# Reshaping a nanobody's interface with a DUF3077 protein

The target is a DUF3077 domain-containing protein from Pasteurellaceae, and the sequence used may be a single domain of it. Its modelled binding site combines an N-terminal strand, two helices, and a loop and strand near the C-terminus. The binder is a nanobody (VHH) of 121 residues.

Target sequence: MTNQIPTHCALSLKNTGKLNSAIERAKAILTLIRNDGADSENLENGAFYTSEDVIRTALGVASDLLEQAEQSSKVDFYLTREGKGNE

Starting nanobody: EVQLVESGGGLVQPGGSLRLSCAASGSISSILLMAWYRQAPGKGRELVAGITSFGGAGYADSVKGRFTISRDNAKNTLYLQMNSLRPEDTAVYYCAFSKIFLMSEETVDYWGQGTLVTVSS

Backbone model:
């Protein structure tokens, strides 16, 4: 057969699922934080109902989930003949 | 509309280094996958490296360990650091952006105009 060259890269179905799950979970945490105290009668800037320590921990979890998303977003390369790209 | 402009190509000796840049104008919020292709005279267009908007990267075996793809989200700029260059790396290098997690000549949404890299003594 002819020499093959890399013509495609893609995120696998499995890794797409991991990426989407990590993003959904991070968004859920960030939504809870952003809405914490948003309709509060307390008008101080940056006020949360939830304690600062819990907020910092939740932000750490969201950060870890975003790192998981990055790791799951690594692409795979595929070879084809003559660059036809029928995959 | 998005326009991609490559820069950083030139003439370099074997073993040398170059850094290619691909500056994007316009909104790239819908872009999920960015890549560098190259095409040598008389050959097909070959995928060199790809990176997702989430930072995950992949490389062709022919450049692995020598080339590094990276992106600066704040500057909307894609980079290709090319080290230990060989005559076989001589080609026109193109950046390409796709709105889906599949990069191929048929799925590319935006192409750059290309920048020539020549590796010769």
């Amino acid at each position: 057969m002819t020499n093959q060259i890399p013509t495609h890269c893609a995120l696998s179905l499995k890794n797409t699922g991991k990426l989407n799950s990590a993003i959904e979970r991070a968004k859920a945490i960030l939504t809870l934080i952003r809405n914490d105290g948003a309709d509060s009668e307390n008008l101080e800037n940056g006020a949360f109902y939830t304690s600062e320590d819990v907020i910092r921990t939740a932000l750490g979890v969201a950060s870890d989930l975003l790192e998981q998303a990055e790791q799951s977003s690594k692409v795979d390369f595929y070879l084809t003949r003559e660059g036809k790209g029928n995959e | 509309e998005v326009q991609l402009v490559e820069s950083g190509g030139g003439l370099v000796q074997p073993g040398g280094s170059l850094r290619l840049s691909c500056a994007a104008s316009g909104s790239i919020s819908s872009i999920l996958l960015m890549a560098w292709y190259r095409q040598a005279p008389g050959k097909g267009r070959e995928l060199v490296a790809g990176i997702t908007s989430f930072g995950g990267a992949g490389y062709a075996d022919s450049v692995k360990g020598r080339f590094t793809i990276s992106r600066d989200n704040a500057k909307n700029t894609l980079y290709l650091q090319m080290n230990s260059l060989r005559p076989e790396d001589t080609a026109v290098y193109y950046c390409a952006f796709s709105k889906i997690f599949l990069m191929s000549e048929e799925t590319v949404d935006y192409w750059g105009q290309g920048t020539l890299v020549t590796v010769s003594s």

Numbering runs sequentially along each chain, without an antibody scheme. All structures and binding outcomes here are computed predictions, and none comes from an assay. Each mutant is made from, and compared with, the working design, meaning the strongest predicted design up to that point. Swaps are always in the nanobody.

## CDR2 beside the target's C-terminal stretch

The first mutant carries Ala57Trp, at a CDR2 position that only grazes target Lys74 and Val75. The result is a large predicted loss. The model cannot place the nanobody reliably, perhaps because so bulky a ring disturbs the loop's shape.

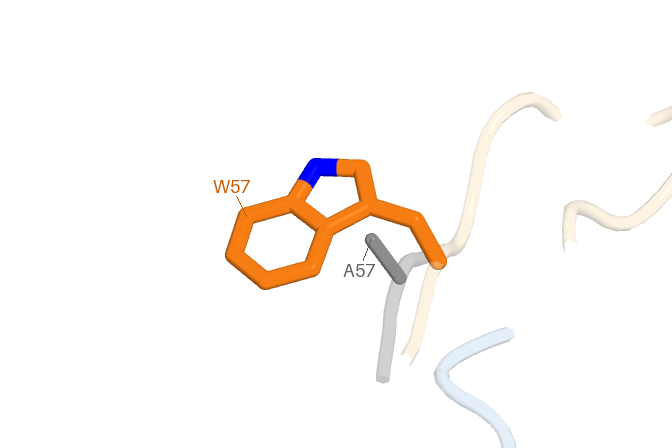
Ala57Trp, with no target residue near enough to draw; close-ups show old side chains in gray, new ones in orange and target residues in blue. Each close-up shows one of several predicted models, with close polar atoms joined by dashes; some don't hold up in repeat predictions, and the text doesn't count them.

Gly50Leu, Ala57Ser and Ser104Phe come together. Gly50 brushes target Val75 and Phe77, Ala57 brushes target Lys74 and Val75, and Ser104 in CDR3 rests against target His8. This mutant is far less likely to bind, by the model, and has no dependable placement. Either enlarged side chain could crowd the interface, but no single swap can be blamed.

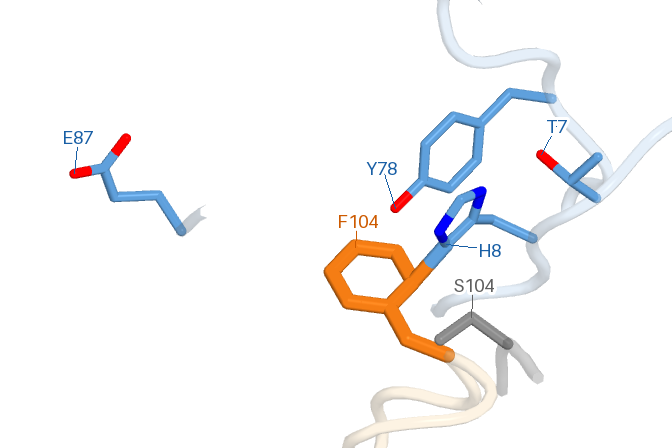
Ser104Phe with target Thr7, His8, Tyr78 and Glu87.

## The CDR3 loop

Phe101Met replaces a ring that lies against target Leu11 and Leu19, on a residue whose backbone hydrogen-bonds to that of Leu11. The swap is predicted to be harmful. Methionine keeps both interactions with Leu11 but loses Leu19, and its flexible chain may fill this hydrophobic spot less well.

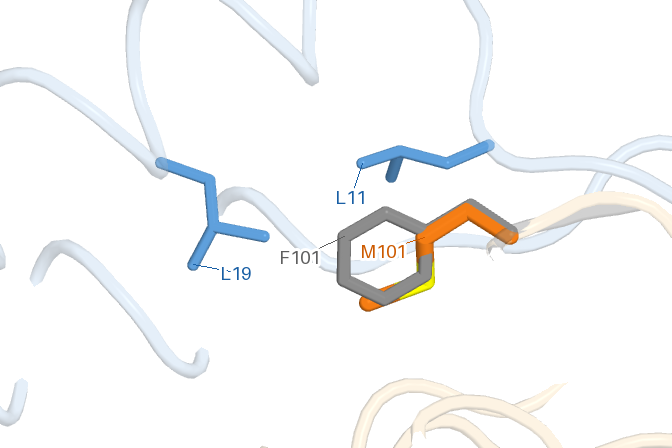
Phe101Met with target Leu11 and Leu19.

Val108Ala trims a residue that has no lasting contact with the target. It brings a predicted gain and enters the working design. Alanine makes no lasting contact either, so the interface does not explain the result.

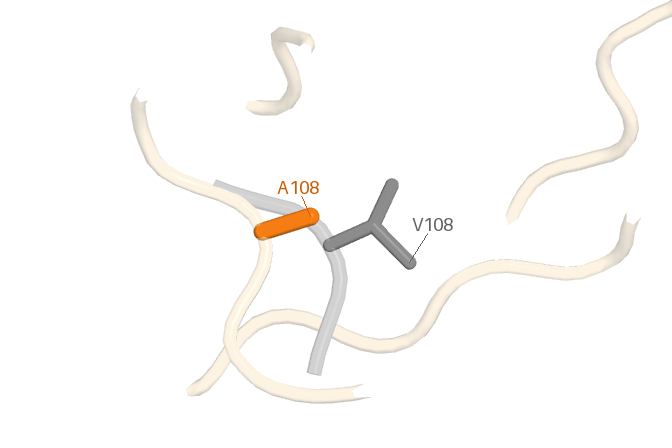
Val108Ala, with no target residue close enough to show.

## Around target Ser73, Val75 and Phe77, and across to CDR3

Gly58Ser adds a side chain where CDR2 only skims target Val75 and Phe77. By the model, this mutant is more likely to bind, and it becomes the working design. Ser58 hydrogen-bonds to the Val75 backbone and nestles against both residues. Elsewhere, nanobody Lys43 reaches target Glu82 and nanobody Phe54 reaches target Ser73. A small polar side chain probably suits a gap lined by exposed backbone.

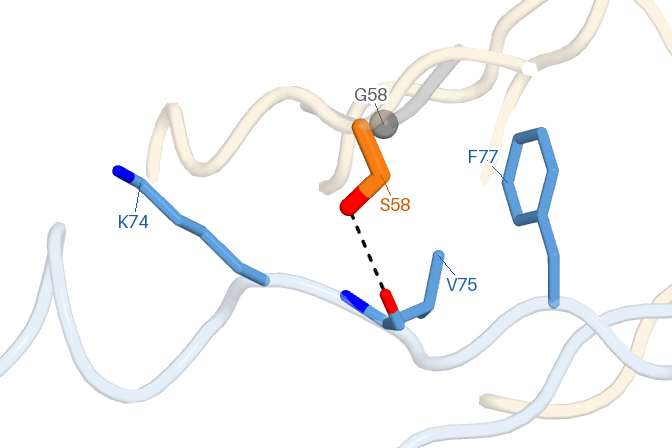
Gly58Ser with target Lys74, Val75 and Phe77.

The next mutant combines Gly50Thr, Ala57Thr and Leu102Ile. The old residues have only glancing contacts: Gly50 with target Phe77, Ala57 with target Lys74, and Leu102 with target Cys9 and Ala10. The set is predicted to be harmless but no help, and is not kept. Thr50 settles against Val75 and Phe77, while the other two stay peripheral. Nanobody Leu33 and Met103 lose their packing with target Cys9, and Leu47 with target His8, which may offset the new contacts.

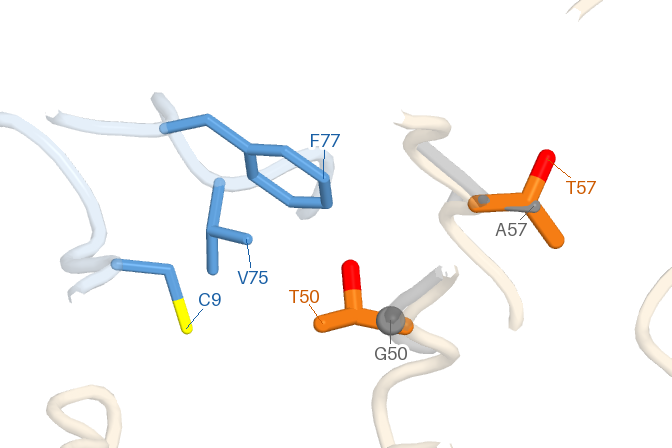
Gly50Thr and Ala57Thr with target Cys9, Val75 and Phe77.

Thr52Ser and Met103Ile are then tried with Ala57Thr. Thr52 sits against target Ser73 and hydrogen-bonds to it, including to its backbone, while Ala57 grazes target Lys74. Met103 lies against target Cys9, and their backbones pair. A large predicted loss follows, with no trustworthy complex. Isoleucine branches next to the backbone and might upset that pairing, though the swap is not tested alone.

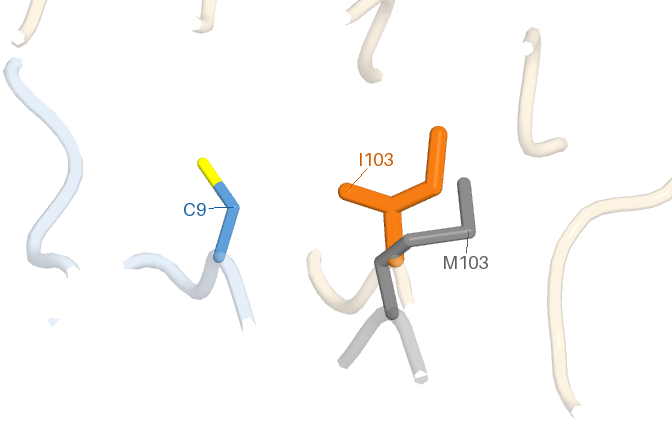
Met103Ile with target Cys9.

Phe101Leu returns to the ring that meets target Leu11 and Leu19. Predicted binding is essentially unchanged, and phenylalanine stays. Leucine holds the backbone bond and packing with Leu11 while giving up Leu19. Methionine did the same, so losing Leu19 cannot by itself explain its poorer showing; side-chain shape may matter more.

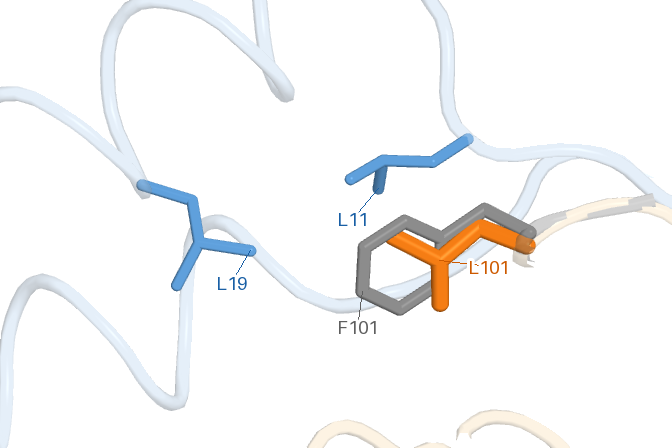
Phe101Leu with target Leu11 and Leu19.

Another mutant joins Gly50Thr, Thr52Ser and Leu102Ile. Gly50 skims target Phe77, Thr52 is bonded and nestled to target Ser73, and Leu102 skims target Cys9 and Ala10. The combination is predicted to be helpful, and all three swaps are carried forward. Thr50 fills space against Val75 and Phe77, Ser52 retains a hydrogen bond to Ser73, and Ile102 stays peripheral. Nanobody Phe101 gains Ser73, while Leu33 loses Cys9.

The earlier neutral trio shared Thr50 and Ile102, so the difference lies in having Ser52, keeping Ala57, or both. The smaller serine may leave room for Thr50. Its acceptance here also adds to the suspicion on Met103Ile.

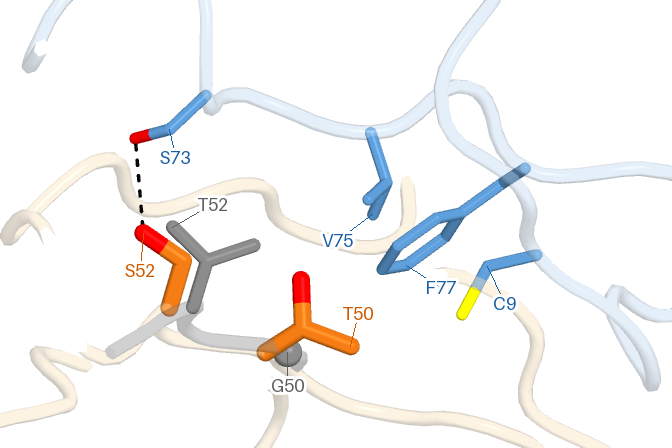
Thr52Ser and Gly50Thr with target Cys9, Ser73, Val75 and Phe77.

Gly56Ile alters a residue whose backbone hydrogen-bonds to target Ser73. The model finds this mutant much less likely to bind. Ile56 leans on target Ser73 and Lys74, and nanobody Ala57 and Ser58 gain hydrogen bonds to Lys74, but the original bond is gone. Nanobody Phe54 leaves target Leu19 and Ile23 for Glu70. The loop apparently shifts, trading a hydrophobic anchor for less useful contacts.

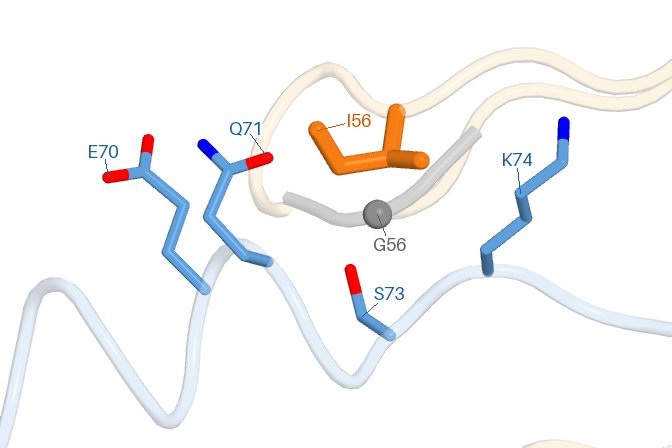
Gly56Ile with target Glu70, Gln71, Ser73 and Lys74.

## The edge near target Thr7

Glu105His changes a CDR3 residue that just reaches target Thr7. It is predicted to be neutral and is not adopted. Histidine is equally peripheral, suggesting that the negative charge here matters little.

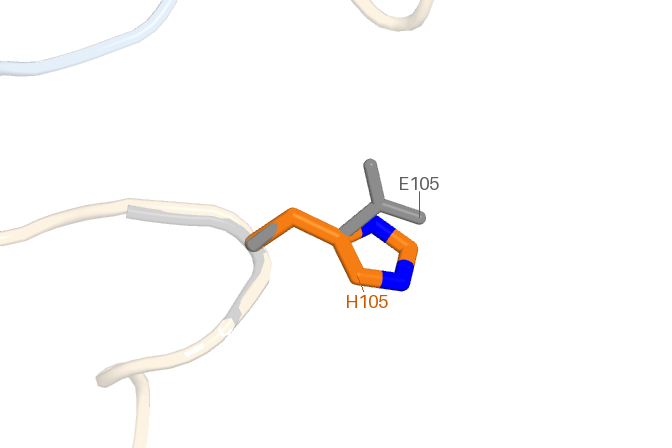
Glu105His, with no target residue within drawing range.

## The CDRs facing the helices and adjoining loop

Leu33Tyr, Thr50Ser and Ala57Pro are made together. Leu33 in CDR1 now rests on target Val75, Thr50 contacts target Val75 and Phe77, and Ala57 brushes target Lys74. The trio is predicted to be very harmful. Tyr33 keeps Val75 and hydrogen-bonds to the target Ser73 backbone, and Pro57 still only brushes Lys74. However, Ser50 loses Val75 and nanobody Phe101 loses Ser73. Crowding by tyrosine, the missing methyl group or proline's rigidity could each contribute.

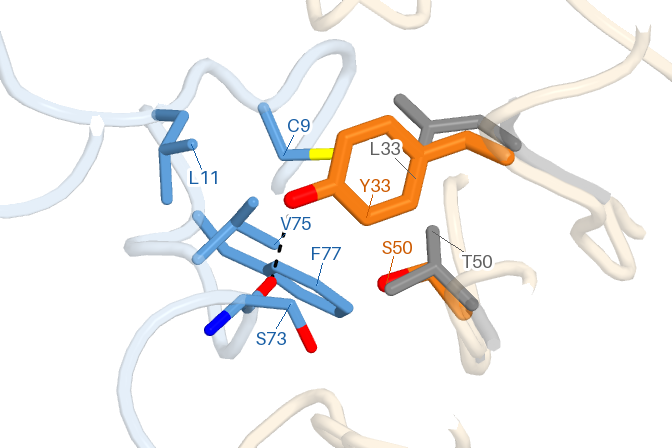
Thr50Ser and Leu33Tyr with target Cys9, Leu11, Ser73, Val75 and Phe77.

Gly56Pro again replaces the glycine bonded through its backbone to target Ser73. This is a predicted loss. Proline, which has no backbone NH, lacks that bond and lies against target Glu70 and Lys74. Nanobody Ser52 moves against Ser73, and Phe54 gains Glu70 but loses target Ile23. Both replacements at 56 thus displace Phe54, suggesting that the turn depends on glycine's small size and backbone freedom.

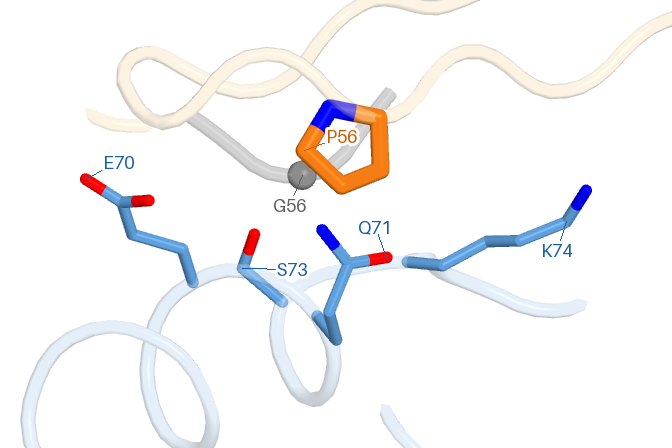
Gly56Pro with target Glu70, Gln71, Ser73 and Lys74.

Ser52Thr, Phe54Asn and Ser58Met all fall in CDR2. Ser52 hydrogen-bonds to target Ser73, and Phe54 covers target Leu19, Ile23 and Ser73. Ser58 bonds to the target Val75 backbone and touches Phe77. The mutant is far less likely to bind, by the model, which finds no convincing arrangement. Threonine served at 52 earlier, so the likelier causes are a polar asparagine facing a hydrophobic patch, the missing hydroxyl at 58, or both.

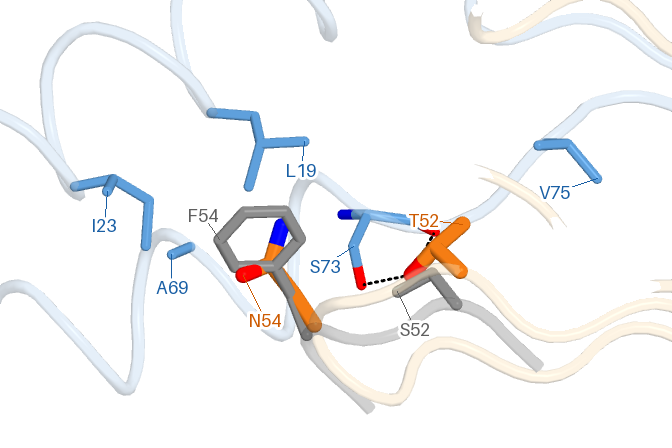
Phe54Asn and Ser52Thr with target Leu19, Ile23, Ala69, Ser73 and Val75.

Phe101Leu is tried on the current working design, where the ring contacts target Ser73 as well as Leu11 and Leu19. Again the prediction hardly moves, and the swap is set aside. Leucine keeps only its interactions with Leu11, while nanobody Ile102 closes on target Ala10, possibly compensating.

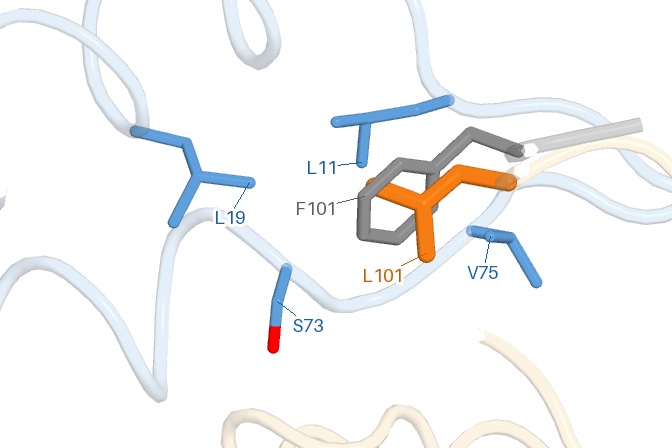
Phe101Leu with target Leu11, Leu19, Ser73 and Val75.

Tyr59Met swaps a CDR2 residue that lightly touches target Phe77. It is predicted to be harmless, with no gain, so tyrosine remains. Methionine's contact is just as faint, implying that the ring contributes little here.

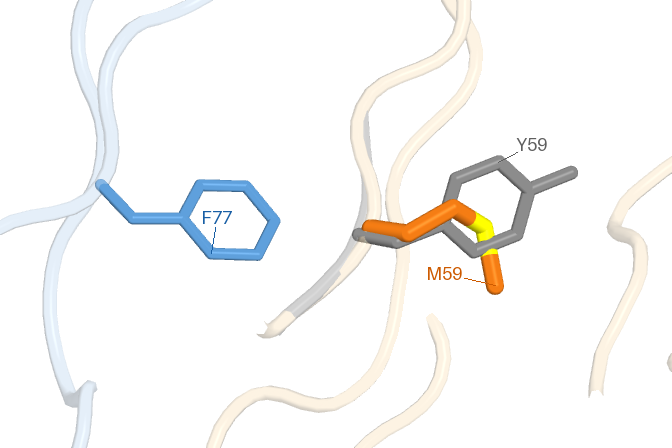
Tyr59Met with target Phe77.

Phe101Ile puts a leucine isomer in place of the ring contacting target Leu11, Leu19 and Ser73. The predicted loss is large, and no reliable complex emerges. Since leucine is tolerated, size is an unlikely cause. Branching right beside the backbone may instead hinder pairing with Leu11.

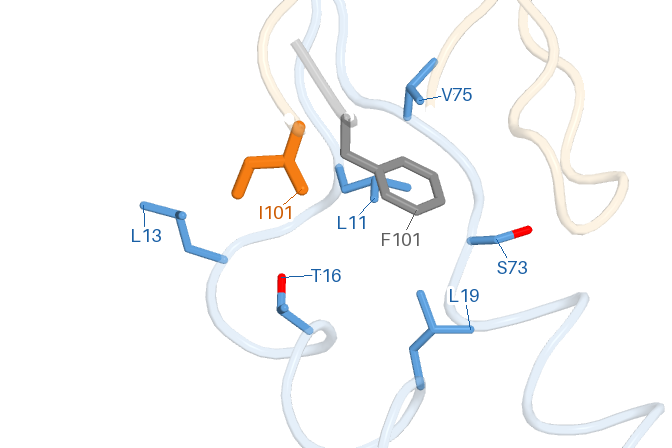
Phe101Ile with target Leu11, Leu13, Thr16, Leu19, Ser73 and Val75.

## The interface as a whole

The best design overall carries Gly50Thr, Thr52Ser, Gly58Ser, Leu102Ile and Val108Ala. By the model, it is far more likely to bind than the starting nanobody, and its interface is predicted with confidence.

Final nanobody: EVQLVESGGGLVQPGGSLRLSCAASGSISSILLMAWYRQAPGKGRELVATISSFGGASYADSVKGRFTISRDNAKNTLYLQMNSLRPEDTAVYYCAFSKIFIMSEETADYWGQGTLVTVSS

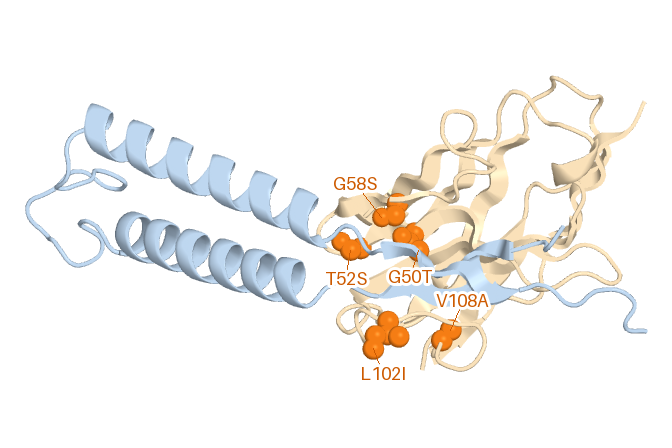
The final complex, with the target in pale blue, the nanobody in pale orange and side chains that differ from the start as orange spheres.

The predictions favor a binder that grips the target's N-terminal stretch through backbone hydrogen bonds: Leu47 to target Pro6, Met103 to target Cys9 and Phe101 to target Leu11. Nanobody Tyr37 adds a bond to the target Thr7 backbone. Position 101 suits phenylalanine or leucine, whereas methionine and especially isoleucine are disfavored.

In CDR2, they favor hydrophobic Phe54 against target Leu19 and Ile23, surrounded by small residues. Ser52 and Gly56 hydrogen-bond to target Ser73, while Thr50 and Ser58 fit against target Val75 and Phe77. Ser58 has the clearest support, having brought a predicted gain alone. Nanobody positions 59 and 105 appear permissive.

The predictions argue against replacing Gly56, putting great bulk at 57, or accepting new contacts that pull Phe54 off its hydrophobic patch. Leu50, Asn54, Ile103 and Phe104 also warrant caution, although each was tested only alongside other swaps.